Q: How does a small protein grip a site that offers both backbone hydrogen bonds along a strand and hydrophobic side chains across a sheet? The target is Topoisomerase I damage affected protein 2 from Pichia kudriavzevii, and the binder has 73 residues.

Target: MPSSPTIIKNAINAEKMPLSEDEVASLISHEIEQSTAVNEIITKLLNKISEKSSKFKAVVNASTIKFSELDSESNEIDTKFGSLWDTGKDGLYNLKFKLHDGSYLLVTIVFIYI

Starting binder: GKSIDEEIAEISRRIFAFNLAIALAHLPPENRRVEFKTKFSFLLDSDEEFDFEFEFDATPDELREILAELFSR

Structure prediction before any mutation:
Amino acid sequence: MPSSPTIIKNAINAEKMPLSEDEVASLISHEIEQSTAVNEIITKLLNKISEKSSKFKAVVNASTIKFSELDSESNEIDTKFGSLWDTGKDGLYNLKFKLHDGSYLLVTIVFIYI
Amino acid sequence: GKSIDEEIAEISRRIFAFNLAIALAHLPPENRRVEFKTKFSFLLDSDEEFDFEFEFDATPDELREILAELFSR
Repeated sequence: MPSSPTIIKNAINAEKMPLSEDEVASLISHEIEQSTAVNEIITKLLNKISEKSSKFKAVVNASTIKFSELDSESNEIDTKFGSLWDTGKDGLYNLKFKLHDGSYLLVTIVFIYI
Repeated sequence: GKSIDEEIAEISRRIFAFNLAIALAHLPPENRRVEFKTKFSFLLDSDEEFDFEFEFDATPDELREILAELFSR
């Protein structure tokens, strides 16, 4: 079953970035529904960022975590990510998704203005 | 200042620590083994992409030790 994305509303300077947080979330959610491998999802994301602007470099981190044994539990997850990051002219998105195998995919995007 | 490579390394370390902390916060309290996989992908120029990744098969207590080392710097 496809997982619904959970967006951590922790974006910094989102109005100035090549993609909005919603655009990023929609792209990743769509690829998850299509069972696209995480590495391919990230490549597509980087390509989309490059298409929108040549004024930003980007660092994308994709992290997954999975218990060796999973119980069927549903919990709301609330993460305070932005309190650990300097604010400035760069952008920061933090997104969390649950994958079909029950693991979590955390995507962090740092946009670096040139 | 630092070189571009050093700045990227610092950003990557901060992102790694942040995502590891987030992952740990999502785990139930049991100290059972988990898989934590993390990959960094960089868009430096329009023609240049590179990445590297790490994978840990560890207990949450072991992951917390790694996180503590990252914050000690």

A: The starting binder lays its first helix over the sheet, from target W85 to F67, and pairs its first strand with target A58 through K66. All structures and binding effects here are model predictions, not experimental findings. Each trial mutates the template, meaning the best design so far.

Q: Trial 1 makes R33I, F36I and L43F. Is that a predicted improvement or regression?

A: A regression, with no reliable pose. In the template, binder loop residue R33 grazes target S68, while strand residues F36 and L43 rest on target S63/I65 and I49/S50/A58 respectively. Phenylalanine might crowd the latter site, but the cause is unresolved.

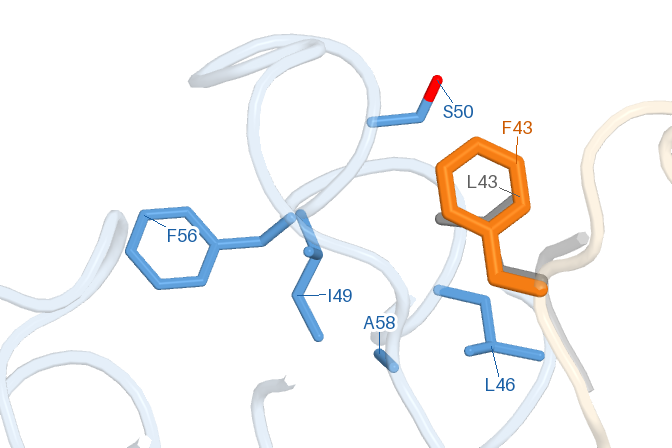
L43F near target I49, S50 and A58, with the old side chain gray, the new one orange and target residues blue. Dashes in these pictures mark polar contacts in a single prediction; the text counts only contacts that most of the models share.

Q: Trial 2 makes R32S, K39E and S41G. Is the forecast beneficial, detrimental or neutral?

A: Beneficial, and this becomes the template. The binder's loop gives up R32's salt bridge to target E69. On its strand, E39 trades lysine's hydrogen bond to target N39 for packing on V38, and G41 keeps the backbone pairing with target V60. These contacts do not readily explain the gain.

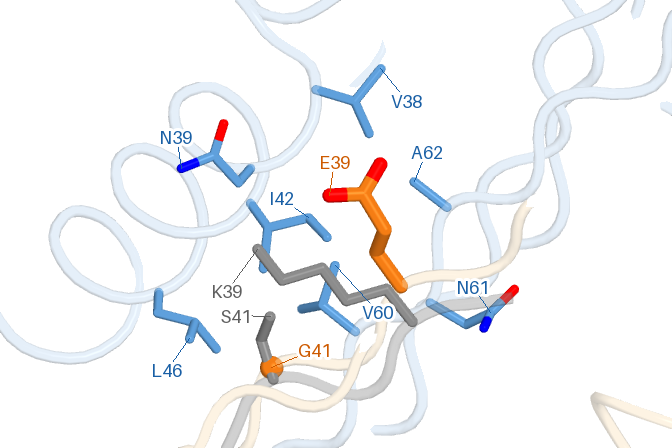
K39E and S41G near target V38, N39 and V60.

Q: Trial 3 makes H26N, F40V and E49Y. Is the expected effect on affinity positive, negative or null?

A: Negative. Binder N26, at the helix end, still touches target F67 and I77, but the smaller V40 on the strand keeps target N61 and loses V59. That lost hydrophobic cover may outweigh the new contacts of Y49, on the binder's second strand, with target L46 and N47.

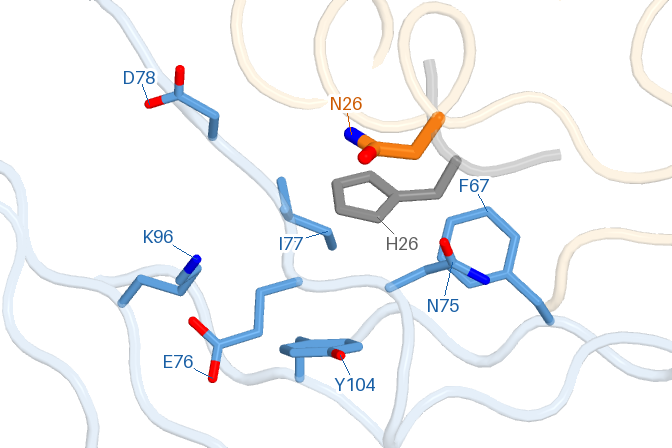
H26N near target F67 and I77.

Q: Trial 4 makes V34E, E35L and E49D. What happens to predicted binding strength?

A: It falls sharply, and no trustworthy pose emerges. Binder V34 packs against target F67 in the template, so a charge there plausibly fits badly. Binder E35 pairs with target K66 through its backbone, and E49 only brushes target L46 and N47.

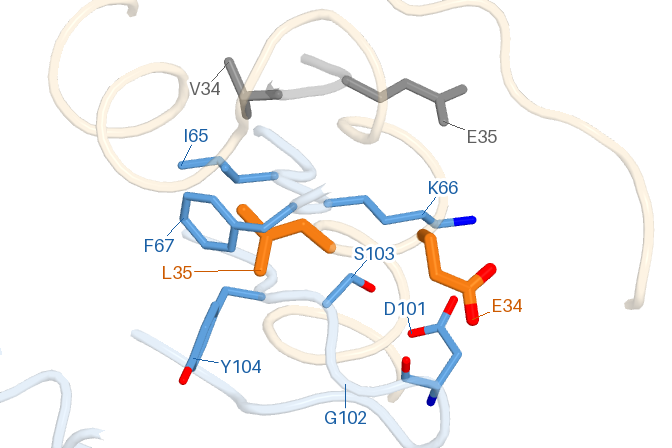
V34E and E35L near target K66 and F67, laid onto the template's pose.

Q: Trial 5 makes F18W and F42Q. Which is modelled to bind more tightly, variant or template?

A: The template. On the binder's helix, the bulkier W18 keeps target F81 but exchanges N94 for D78. On its strand, polar Q42 loses the phenylalanine's packing on target V59. Either could weaken the hydrophobic fit.

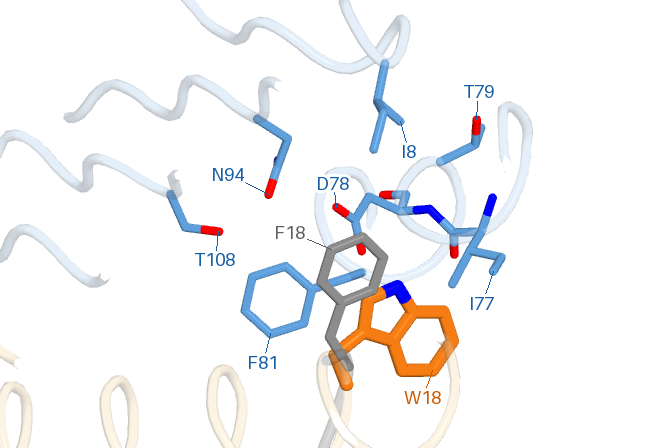
F18W near target D78, F81 and N94.

Q: Trial 6 makes I22T and E49R. Does the model see an improvement or a regression?

A: Neither, so the template stays. Binder helix residue T22 retains target I77 but loses L106, while R49 reaches farther than glutamate, lying against target L46 and hydrogen-bonding to N47. A loss and a gain may cancel.

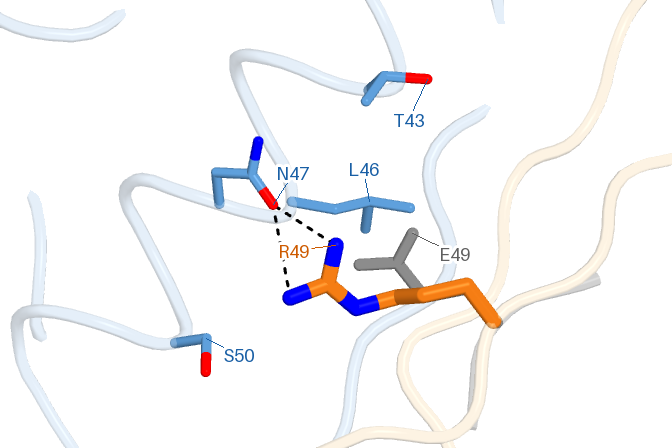
E49R near target L46 and N47.

Q: Trial 7 makes I15V and F40M. Which label fits the prediction?

A: Detrimental. Binder V15, in the helix, keeps isoleucine's contacts with target N61 and T108. Binder M40 loses target V59, as valine did, suggesting that the aromatic ring covers this patch better.

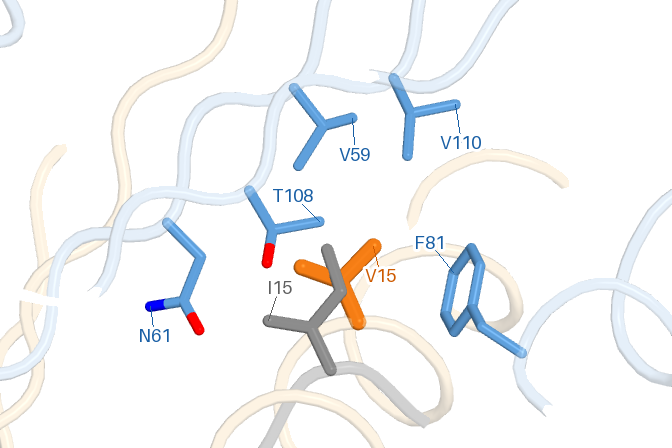
I15V near target N61 and T108.

Q: Trial 8 makes I4L and E39D. What is the computed effect on affinity?

A: About null, and neither is kept. Binder L4, early in the helix, still meets target K57 and I112. Binder D39 preserves the packing on target V38 and the backbone bonds to N61 and A62. Both swaps conserve the chemistry.

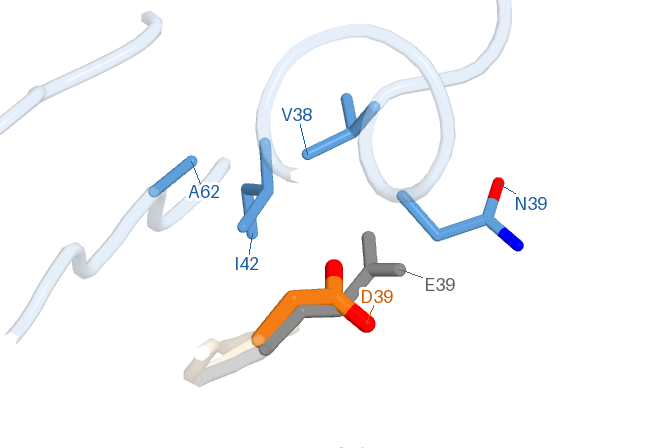
E39D near target V38 and A62.

Q: Trial 9 makes I8M and E49R. How does modelled binding strength respond?

A: It rises greatly, giving a new template. Binder helix residue I8 touched target V59; the longer, flexible methionine also reaches K57 and I112. Binder R49 again engages target L46 and N47. Both add contact, and neither is tested alone.

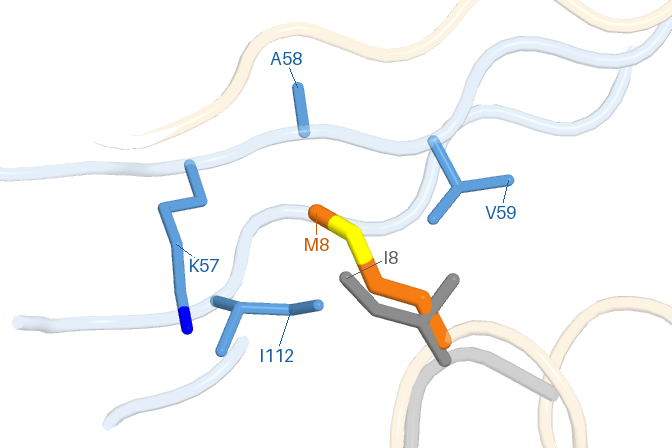
I8M near target K57, V59 and I112.

Q: Trial 10 makes F36I and S46P. Is the variant or the template predicted to hold tighter?

A: The variant, which becomes the template. Binder I36 keeps target I65 but releases S63, and loop residue P46 newly grazes target S50. The binder's helix gains packing through F18 on target I8, N19 on L106 and H26 on Y104, perhaps by seating better. F36I also appeared in trial 1, so its context or companions evidently matter.

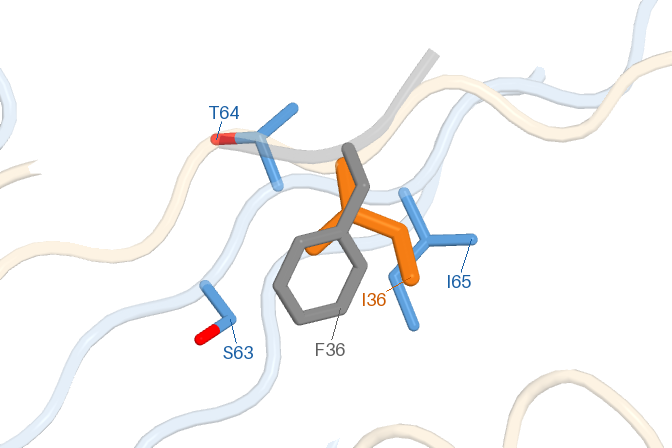
F36I near target S63 and I65.

Q: Trial 11 makes K37S, F40N and F42Y. Should we expect an improvement or a regression?

A: A large regression. Binder S37 keeps the backbone pairing with target T64, and Y42 still rests on V59. Binder N40 hydrogen-bonds to target N61 but abandons V59, plausibly a poor trade. The helix also loses contact with target I8, N94 and Y104.

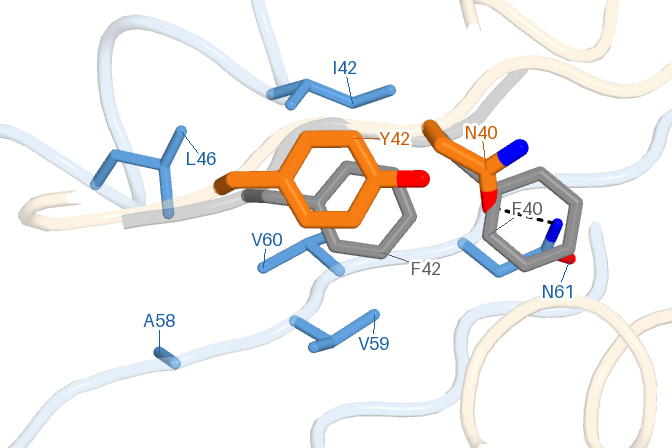
F40N and F42Y near target V59 and N61.

Q: Trial 12 makes I36V and K37R. Is that predicted to be beneficial, detrimental or neutral?

A: Strongly detrimental. Binder R37 preserves the pairing with target T64, but V36, a carbon shorter than isoleucine, now only skims I65. The helix contacts gained in trial 10 disappear, hinting that these strand residues influence how the helix sits.

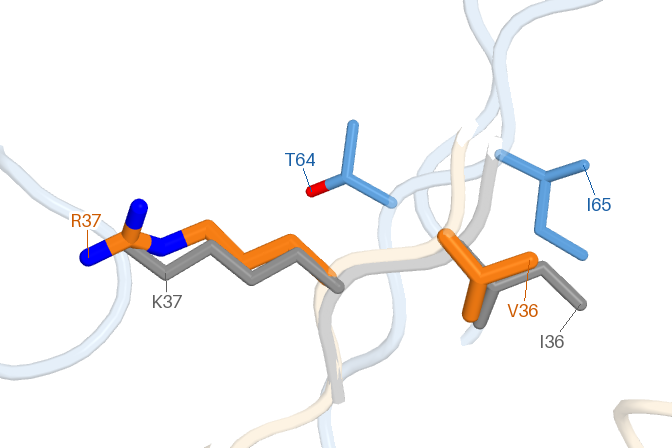
I36V and K37R near target T64 and I65.

Q: Trial 13 makes I15F, F42Y and L44M. Which way does predicted affinity move?

A: Steeply down, with no dependable pose. In the template, binder I15 sits among target N61, W85 and T108, where a ring may not fit. Binder F42 covers target V59, and L44 hardly reaches K57.

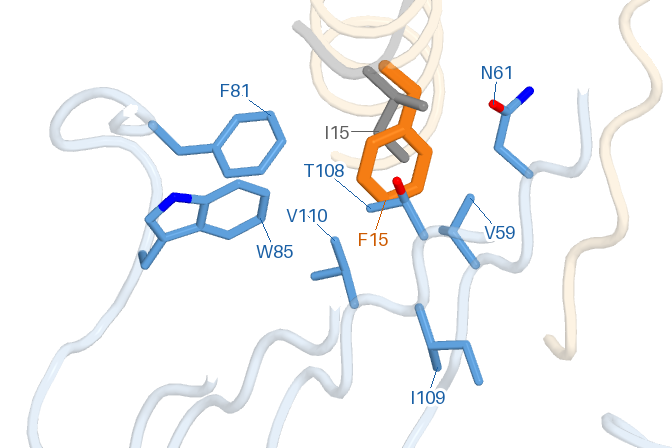
I15F near target N61, W85 and T108.

Q: Trial 14 makes R14N, N19Y and L43E. What is the expected impact on binding strength?

A: A large decrease, and the pose is uncertain. The binder's helix loses R14, which lay on target W85, and N19, whose small amide hydrogen-bonded to N61 and S63. Its strand gains a charge where L43 met target I49 and A58. Any of these could be costly.

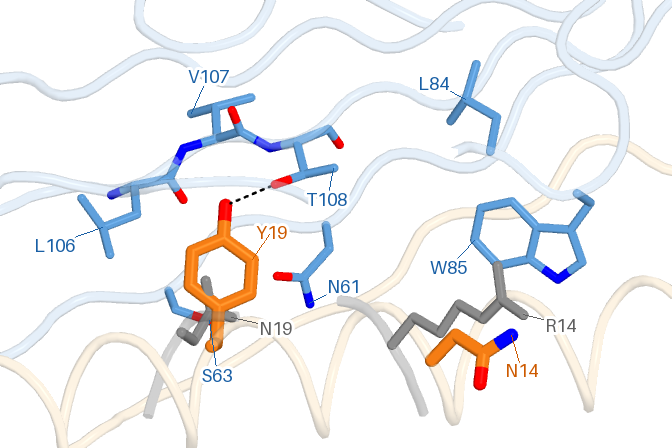
R14N and N19Y near target N61, S63 and W85.

Q: Trial 15 makes E35R and F42L. Which binds more tightly in the model?

A: The template. Binder R35 keeps the backbone pairing with target K66 but brings a like charge near it. Binder L42 still touches target V59, with a smaller side chain. Either might contribute, and the helix loses packing on target I8, L106 and I112.

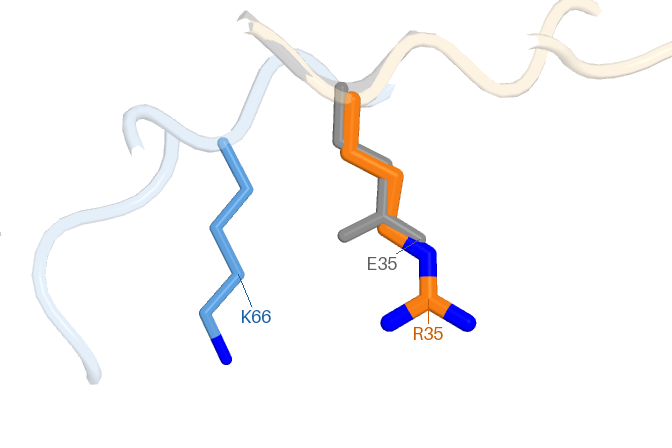
E35R near target K66.

Q: Trial 16 makes I15V, E39F and L43G. Is it a computed improvement or regression?

A: A severe regression, without a credible pose. Binder V15 shrinks a side chain facing target W85, F39 puts a ring by target V38 and N39, and G43 removes the leucine that covered I49 and A58. Lost packing is one plausible cause.

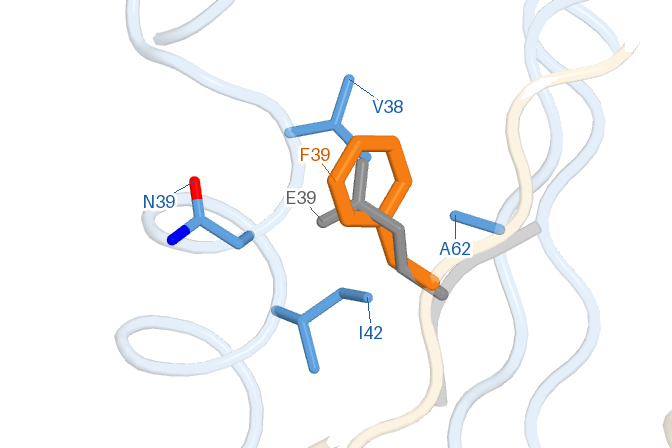
E39F near target V38 and N39.

Q: Trial 17 makes N19D, A23Q and V34Y. How would the model label it?

A: Strongly detrimental, again with no settled pose. Binder D19 cannot donate side-chain hydrogen bonds as asparagine can near target N61 and S63. Binder Q23 and Y34 add bulk where small residues met target I65 and F67, possibly crowding them.

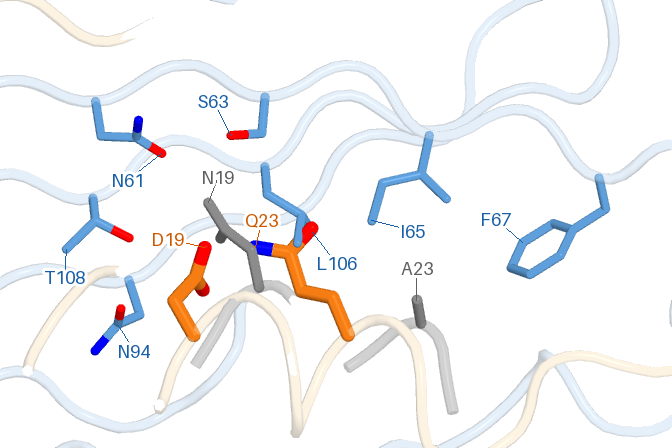
N19D and A23Q near target N61, S63 and I65, laid onto the template's pose.

Q: Trial 18 makes A23P and R33L. Is the predicted effect positive, negative or null?

A: Strongly negative. Binder L33 retains the backbone bonds to target S68, but P23 loses alanine's contact with I65. Proline may distort the helix, consistent with nearby binder H26 and P28 leaving target Y104 and F67.

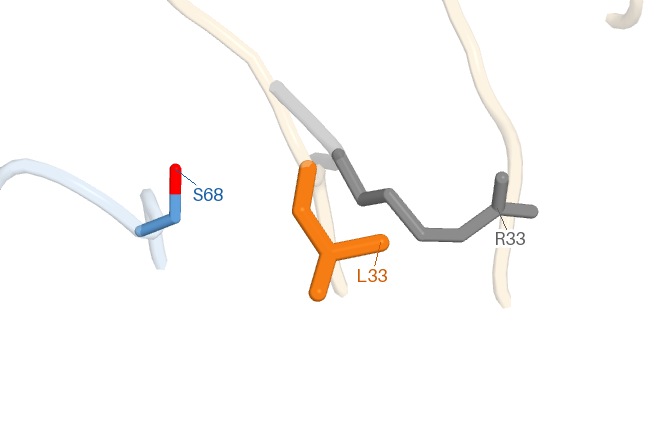
R33L near target S68.

Q: Which design is best overall?

A: The one from trial 10, carrying I8M, R32S, F36I, K39E, S41G, S46P and E49R. It is predicted to bind far better than the start, with a confidently modelled interface.

Final binder: GKSIDEEMAEISRRIFAFNLAIALAHLPPENSRVEIKTEFGFLLDPDERFDFEFEFDATPDELREILAELFSR

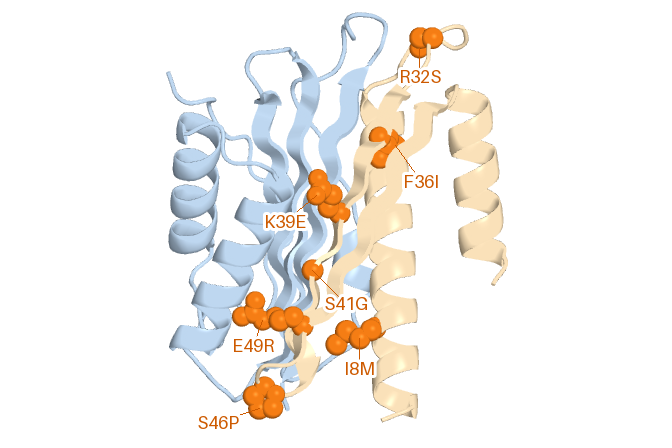
The final complex, with the target pale blue, the binder pale orange and side chains that differ from the start as orange spheres.

Q: What does this target want from a binder?

A: The predictions favor a strand paired with target A58 through S68, with hydrophobic side chains alongside: binder V34 on target F67, I36 on I65, F40 and F42 on V59, and L43 on I49 and A58. On the helix, they favor a long nonpolar M8 reaching target I112, aliphatic I11 and I15 by W85, aromatic F18 on F81, a small A23 against I65, and N19's amide bonding to N61 and S63. At the margin, binder R49 suits target L46 and N47.

They disfavor replacing the rings at binder 40 and 42, shortening I36, adding charge at 19, 34 or 43, bulk at 15, 19 or 23, and proline within the helix. Because the mutations come in groups, each single-position preference remains an inference.